User: The target is a DUF371 domain-containing protein from a Candidatus Dojkabacteria bacterium, possibly just one domain of it, and the binder is a 78-residue minibinder.

Target sequence: MEEQRKQYMFSCYGHPNILAKHVKTIEFTKDADLTERGDCIVGINSDFDINELKNFSKKVKFICSVIDPETGEKLQSEFKCFVNPDFSSDHEIVLRKSHFDSGRTFGFNLNRGANNLDRRMVELLKNPNQKMEVTIVEGWY

Starting design: NRLREARELLTELEDLLNDLEDEESYAERRYRRNGGDSESARAYFAYRAIIAALRSQIAIVRREVERLEAFLAREEQQ

Computed backbone of the complex, before any changes:
């Protein structure tokens, strides 16, 4: 019985400078602009609400989805981490393989970095109009 | 032992550097967005200073790893 799992969905957008090459970190930001130095950032202009994010504990899964506008195909990538109870950022979500404890760090012990985002998704995310939906699910596993 | 420990330390320092560089990038964005206010400036330049020191330490540990690897390679040929 898989009912009553906490989940929350937010949206973010692409940018020509999304590289998604970082091996240890994934980031979603509310910033409207991005340089190539931000190689862990996979989405900008994010609309997440810190109050919703703070409802999560223990283990979570991030399901990142885009729809290819030419084919209608849904592409997904999943990431797993442990929630940082000290998370306090209203502007950034950072998932790290390490246990570096900062207010921006939403998740520790990340299983795969930004470089594991599906390369077809990364190509679509070069377009600033490309929407990515991110679903956070608690208790998976 | 000594090589394993040096490699583990190098990995730990490189992981820390990666996290600090991510935080420095964020601090830089805030510093420029906020017009260089003193709180944002303090955070940004503190990360820059810490990162510079950490890079120096990484270089030292990396040289030790390379020294130990070369030493063991020569012992295996004898």
């Amino acid at each position: 019985m898989e009912e009553q799992r906490k989940q929350y969905m937010f949206s973010c957008y692409g940018h020509p400078n999304i590289l998604a090459k970082h091996v240890k970190t994934i980031e979603f930001t509310k910033d409207a602009d991005l340089t190539e130095r931000g190689d862990c950032i996979v989405g900008i202009n994010s609309d997440f609400d810190i109050n919703e994010l703070k409802n999560f504990s223990k283990k979570v899964k991030f399901i990142c989805s885009v729809i290819d506008p030419e084919t209608g195909e849904k592409l997904q990538s999943e990431f797993k981490c442990f929630v940082n109870p000290d998370f306090s950022s209203d502007h950034e979500i950072v998932l790290r393989k390490s246990h570096f404890d900062s207010g921006r760090t939403f998740g520790f012990n990340l299983n795969r970095g930004a470089n594991n985002l599906d390369r077809r998704m990364v190509e679509l995310l070069k377009n600033p109009n490309q929407k990515m939906e991110v679903t956070i699910v608690e208790g998976w596993y | 032992n000594r090589l394993r420990e040096a490699r583990e330390l190098l990995t730990e320092l490189e992981d820390l550097l990666n996290d600090l560089e991510d935080e420095e990038s964020y601090a830089e964005r805030r510093y420029r967005r906020n017009g260089g206010d003193s709180e944002s400036a303090r955070a940004y330049f503190a990360y820059r200073a810490i990162i510079a020191a950490l890079r120096s330490q990484i270089a030292i540990v990396r040289r030790e790893v390379e020294r130990l690897e070369a030493f063991l390679a020569r012992e295996e040929q004898q």

How does the design sit on the target?

Advisor: The structures and binding effects here are computed, so they are presumably reasonable guesses, but none is a measurement. The binder lays its first helix across a highly charged patch of strands and loops. In the middle, binder D19, D22 and E23 form salt bridges with target R96, and E23 also reaches target R104. Binder L16, D19, L20 and E23 lie against target F100. Toward one end, binder D15 pairs with target K24; toward the other, binder R29 meets target E27, D31 and E92.

User: What happens with D19→N, L20→E, E23→N and E28→D in the first helix?

Advisor: Predicted affinity decreases, and the variant cannot be placed reliably. The asparagines remove charges that paired with target R96 and R104, while E20 puts an acid where leucine touched target F100. Binder E28 only grazed target R37. The lost salt bridges are a plausible cause, though the mutations cannot be judged separately.

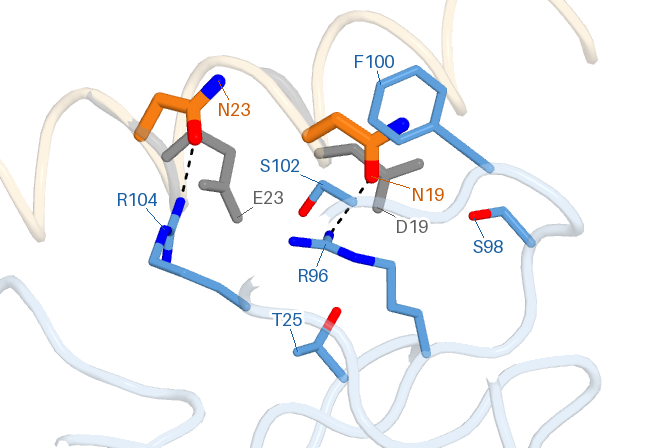
D19→N and E23→N near target R96, F100 and R104, with old side chains gray, new ones orange and target residues blue. Only one of the repeated predictions is pictured each time, with dashes for its possible hydrogen bonds; the text goes by what most predictions agree on, which may be fewer bonds.

User: And E23→W alone?

Advisor: This is expected to be a weaker binder, with no dependable binding position. Tryptophan could in principle stack on target F100, but it cannot replace the glutamate's salt bridges to target R96 and R104, which probably matter more.

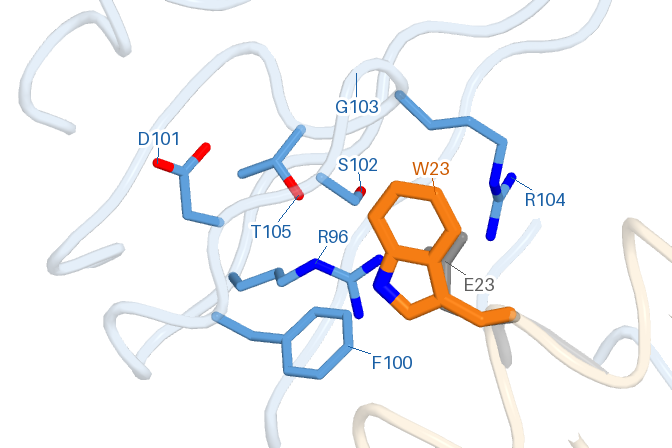
E23→W near target R96, F100 and R104, with the variant overlaid on the earlier pose.

User: What about N18→H, D19→V, D22→T and Y26→K?

Advisor: The modelled interface deteriorates and the placement becomes uncertain. Originally, binder N18 hydrogen-bonds to target H22, D19 and D22 engage target R96, and Y26 rests against target E92 and R104. The variant removes both of those acids and puts a positive lysine near R104, so it may suit the arginines poorly.

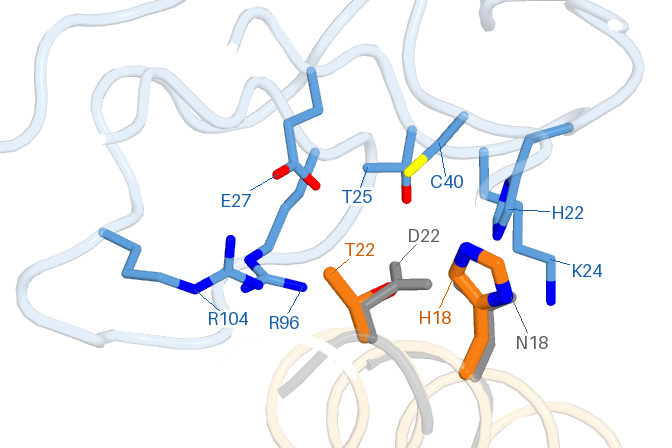
N18→H and D22→T near target H22, T25 and R96, superimposed on the earlier pose.

User: How do E14→L, D15→A, L20→K and D22→A fare?

Advisor: Predicted affinity falls, and no clear arrangement emerges. Binder E14 hardly reached target K24, but the alanines give up the D15 salt bridge to K24 and the D22 side-chain bonds to target T25 and R96. Lysine also replaces a hydrophobic neighbor of target F100. Any of these could contribute.

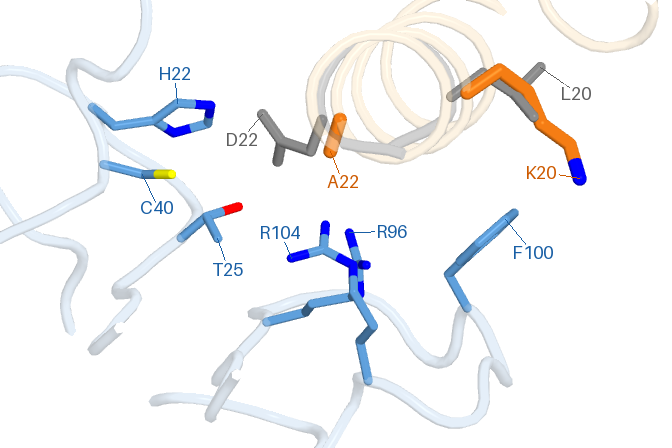
D22→A and L20→K near target T25, R96 and F100, laid over the earlier pose.

User: Suppose the mutations are L16→Y, D22→Y, E28→T and R29→Q.

Advisor: A weaker binder is expected, without a trustworthy model of the complex. Tyrosines bring bulk to where L16 touched target F100 and where the small D22 bonded to target T25 and R96. E28 had little contact to lose, but glutamine at 29 cannot form arginine's salt bridges to target E27, D31 and E92. Crowding and lost charge pairing are both possible explanations.

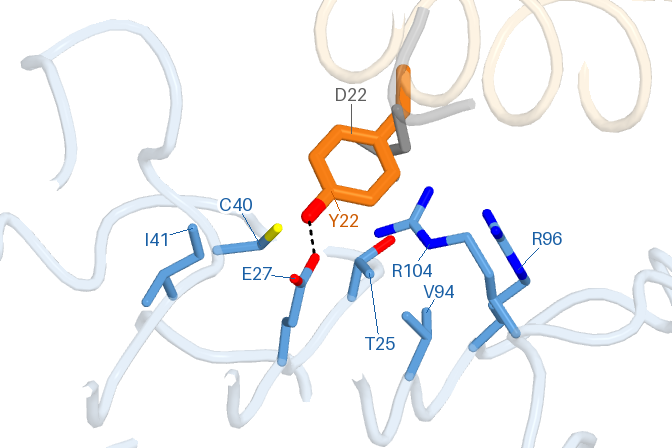
D22→Y among target T25, E27, R96 and R104.

User: What do D22→E, E23→F, Y26→D and R33→L do?

Advisor: The modelled interface worsens, leaving the binder's position unresolved. E22 keeps the charge facing target R96 but lengthens the side chain, and F23 drops its charge. D26 places an acid where a ring lay against target E92, while L33 cannot pair with target D31. No single mutation can be blamed.

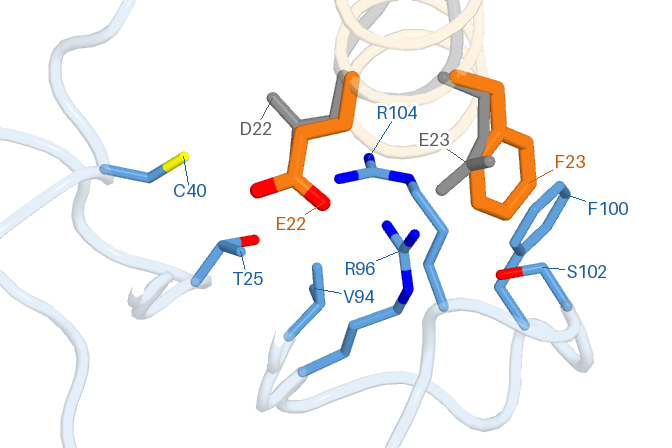
D22→E and E23→F near target R96, F100 and R104, overlaid on the earlier pose.

User: What if E23→F is made by itself?

Advisor: Predicted affinity still decreases, and the placement is again unreliable. This mutation is therefore enough to do harm. As with tryptophan, a ring beside target F100 apparently does not compensate for leaving target R96 and R104 without this acid.

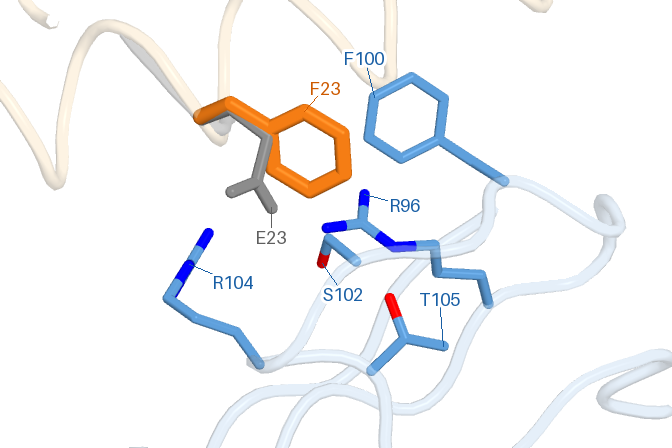
E23→F near target R96, F100 and R104, superimposed on the earlier pose.

User: And E23→I?

Advisor: It too is expected to bind more weakly, with no settled position. Isoleucine is smaller than the aromatics, so ring bulk is unlikely to be the whole problem. All three replacements lack the carboxylate that bridges the target's arginines.

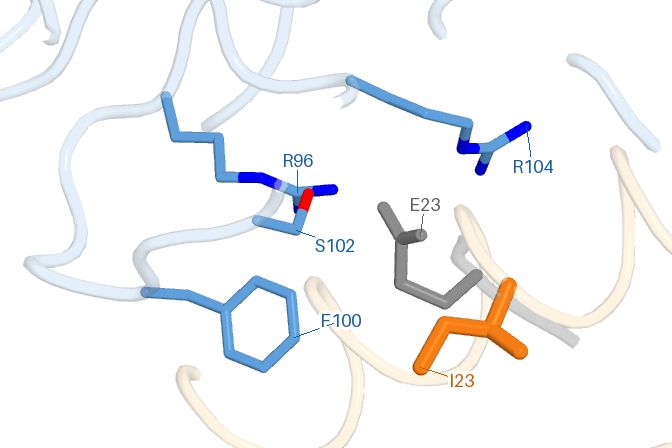
E23→I beside target R96, F100, S102 and R104.

User: What does N18→A do?

Advisor: Predicted affinity increases, and this becomes the best design so far. Alanine gives up the hydrogen bond to target H22 and makes no lasting contact itself. Binder D22 meanwhile loses its hydrogen bond to target T25 and gains a salt bridge to target R104, though it now lies near the like-charged target E27. Alanine favors helices and may let this one settle a little differently, but that is an inference.

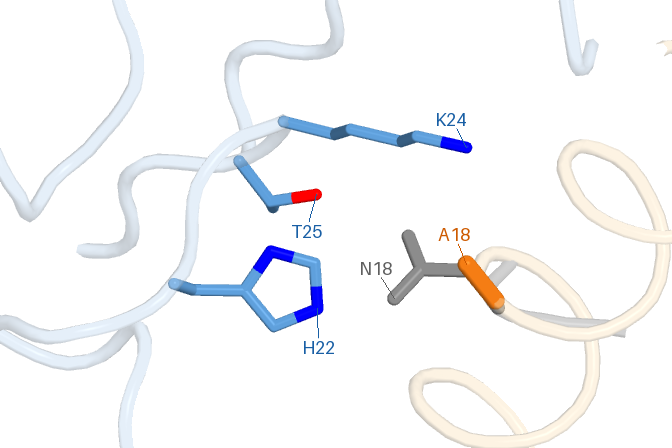
N18→A near target H22, K24 and T25.

User: With A18 kept, what about E14→D, D15→E, L20→I and D22→G?

Advisor: The modelled interface deteriorates, and the binder has no convincing placement. The first three are conservative swaps, facing target K24 at positions 14 and 15 and target F100 at 20. Glycine at 22 removes the side chain pairing with target R96 and R104 and tends to destabilize helices. It is the likeliest culprit, although it is not isolated.

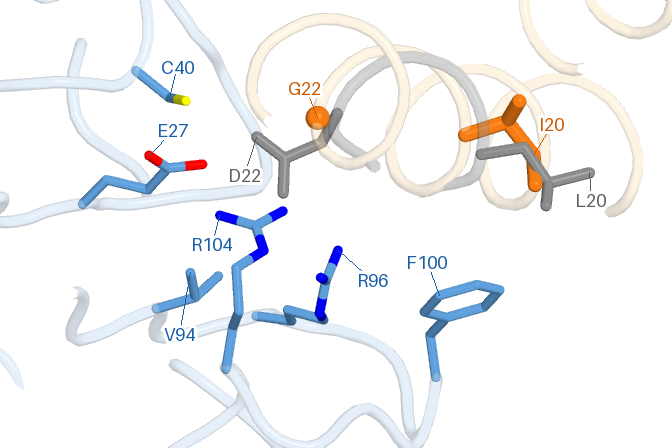
D22→G and L20→I near target R96, F100 and R104.

User: How does E24→R turn out?

Advisor: The variant is expected to be a weaker binder, and its position is uncertain. In the best design so far, binder E24 forms a salt bridge with target R37. Reversing the charge probably turns that attraction into repulsion.

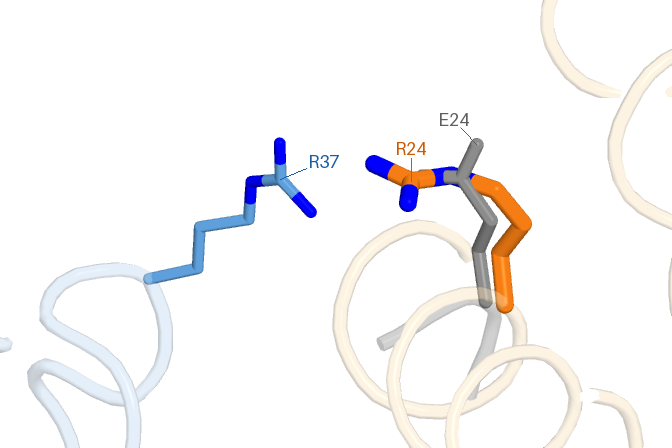
E24→R beside target R37.

User: And R33→K, further along the helix?

Advisor: The modelled interface improves, so K33 is carried forward with A18. Binder R33 had no persistent contact in the A18 design, and the lysine only brushes target D31. The clearer change is a turn away, where binder R30 now lies against target H91 and hydrogen-bonds to it. The benefit may therefore be indirect.

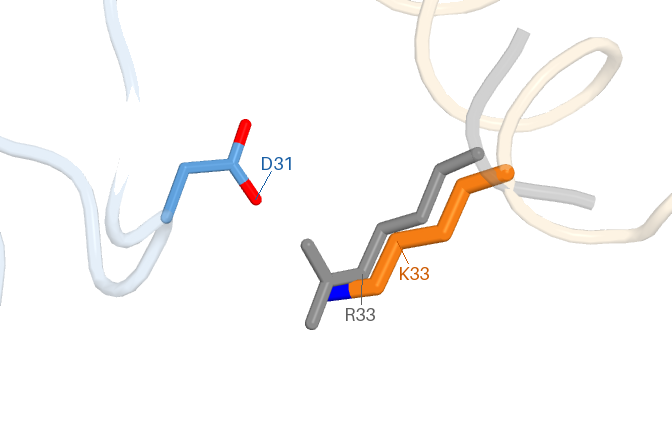
R33→K near target D31.

User: What is the effect of Y26→H?

Advisor: Predicted affinity decreases sharply, with no reliable binding position. The tyrosine rests against target H91, E92 and R104. Histidine is aromatic too, but smaller and more polar, and it probably cannot cover the same surface.

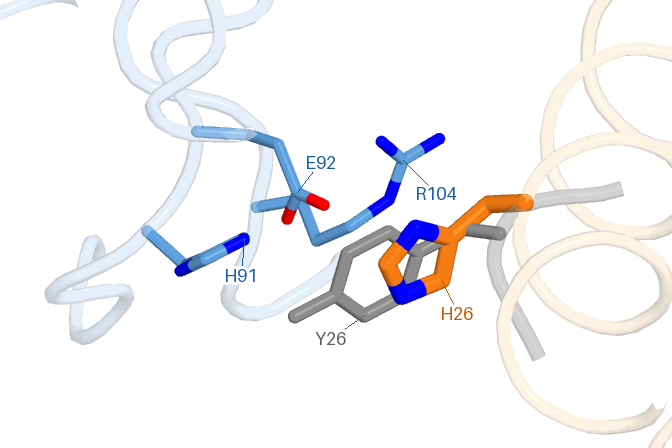
Y26→H near target H91, E92 and R104.

User: What about L20→Y, E23→P, Y26→K and R30→Q?

Advisor: A much weaker binder is expected, and the complex cannot be modelled with confidence. Tyrosine adds bulk by target F100. Proline tends to break helices, and it removes E23's bonds to target R96, S102 and R104. The ring at 26 goes, as does R30's salt bridge to target D31. Each is a plausible liability.

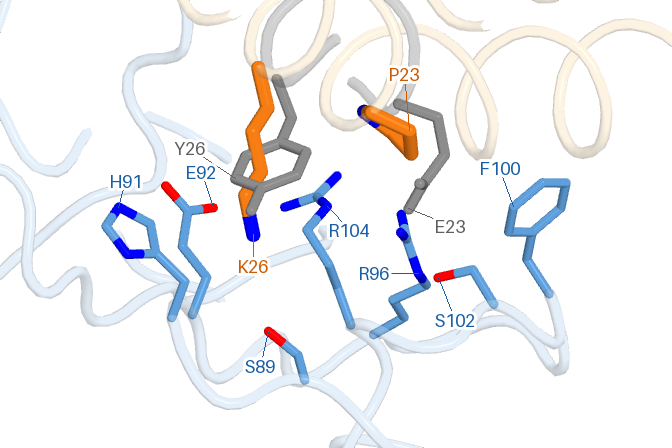
E23→P and Y26→K near target E92, R96 and R104, overlaid on the earlier pose.

User: Does T11→N change anything?

Advisor: Predicted affinity is essentially unchanged, and T11 stays. Neither residue holds a contact with the target at this early position in the helix. Binder R30 no longer nestles against target H91, which suggests that this contact is dispensable.

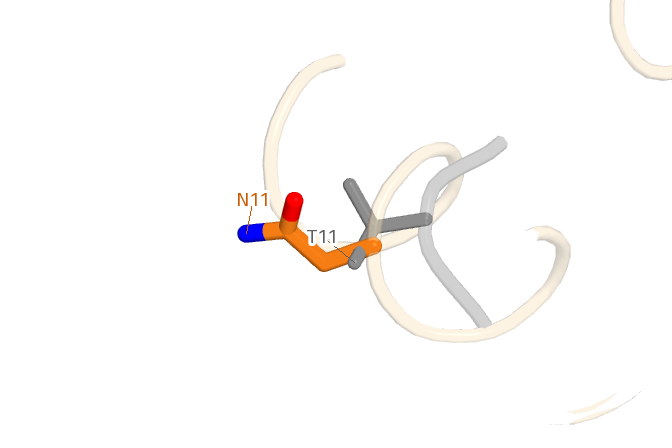
T11→N, with no target residue close enough to be drawn.

User: And R29→H?

Advisor: The modelled interface deteriorates greatly, and the placement becomes doubtful. Binder R29 forms salt bridges with target D31 and E92, despite lying near the positive target R104. Histidine is shorter and mostly neutral, so it presumably lacks both the reach and the charge.

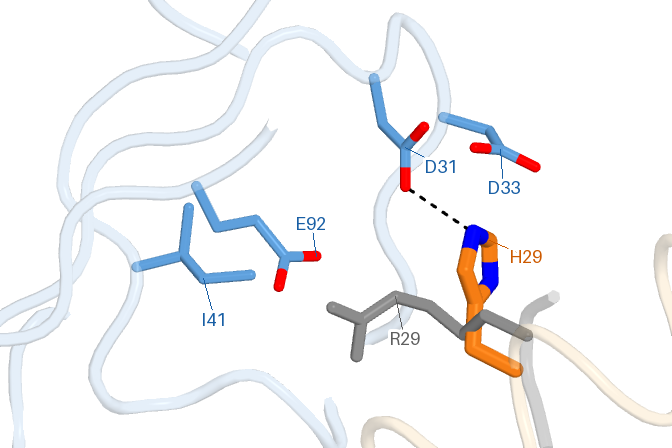
R29→H near target D31, D33, I41 and E92.

User: How do L20→A, D22→N, S25→H and Q78→D fare?

Advisor: Predicted affinity increases, and all four join the best design so far. Binder N22 hydrogen-bonds to target E27, R96 and R104. Aspartate paired with the arginines but sat unfavorably near E27, whereas a neutral amide can both donate and accept hydrogen bonds. Binder H25 lies against target R37, where serine made no regular contact, and binder E24 pairs with R37 too. Binder D15 gains contact with target S98, and A18 with target K24.

In exchange, binder positions 16 and 20 lose touch with target F100, and the hydrogen bonds from E23 to target S102 and from R30 to target H91 disappear. D78, at the binder's tail, stays clear of the target. N22 and H25 look the likeliest contributors, but neither is tested alone.

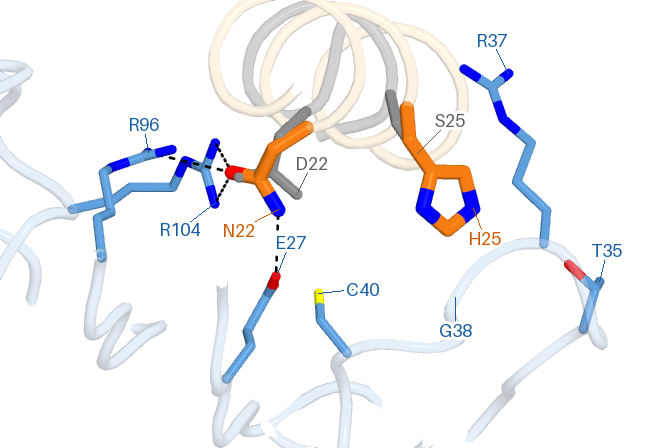
D22→N and S25→H near target E27, R37, R96 and R104.

User: From there, what about H25→G, K33→Q, S56→R and A73→G?

Advisor: This is expected to be a weaker binder, so the mutations are not kept. Glycine at 25 loses the contact with target R37, and binder E24's salt bridge to R37 goes as well. Q33 gains a hydrogen bond to target D31, evidently not enough. Positions 56 and 73, in the second helix, touch the target neither before nor after. The loosened hold on R37 may explain the result, as may two new glycines within helices.

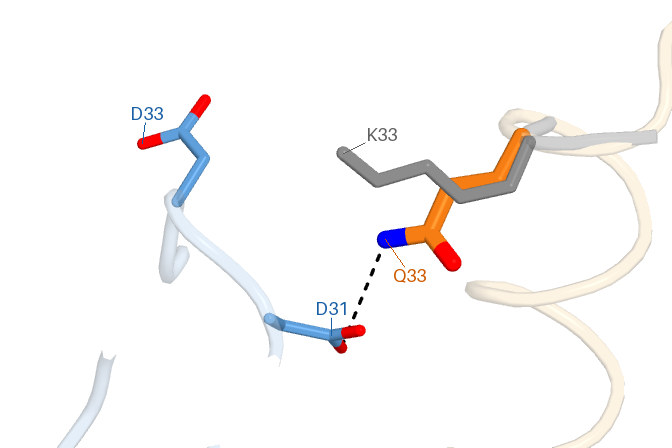
K33→Q near target D31 and D33.

User: Which design is best overall?

Advisor: The one carrying N18→A, L20→A, D22→N, S25→H, R33→K and Q78→D. Its interface is modelled with confidence, and its predicted affinity is far higher than that of the starting design.

Final design: NRLREARELLTELEDLLADAENEEHYAERRYRKNGGDSESARAYFAYRAIIAALRSQIAIVRREVERLEAFLAREEQD

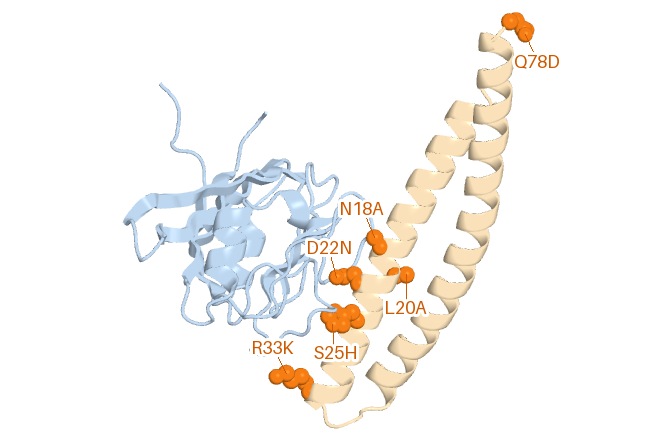
The whole final complex, with the target pale blue, the binder pale orange and side chains that differ from the start as orange spheres.

User: So what does this target want from a binder?

Advisor: The predictions favor a helix that matches the target's pattern of charges. Single mutations give the firmest evidence: glutamate at binder position 23 for target R96 and R104, glutamate at 24 for target R37, tyrosine at 26 against target E92 and R104, and arginine at 29 for the acidic patch of target E27, D31 and E92. Alanine at 18 and lysine at 33 are also preferred, perhaps indirectly.

With less certainty, the predictions favor aspartates at binder positions 15 and 19, facing target K24 and R96, and arginine at 30 near target D31. Asparagine at 22 suits the mixed charges around it, and histidine at 25 adds contact with target R37. Alanine can suffice at 20.

They disfavor hydrophobic residues at 23 despite nearby target F100, a positive charge at 24, and histidine at 26 or 29. Glycine and proline in the binding helix are probably best avoided too, although they appear only alongside other mutations.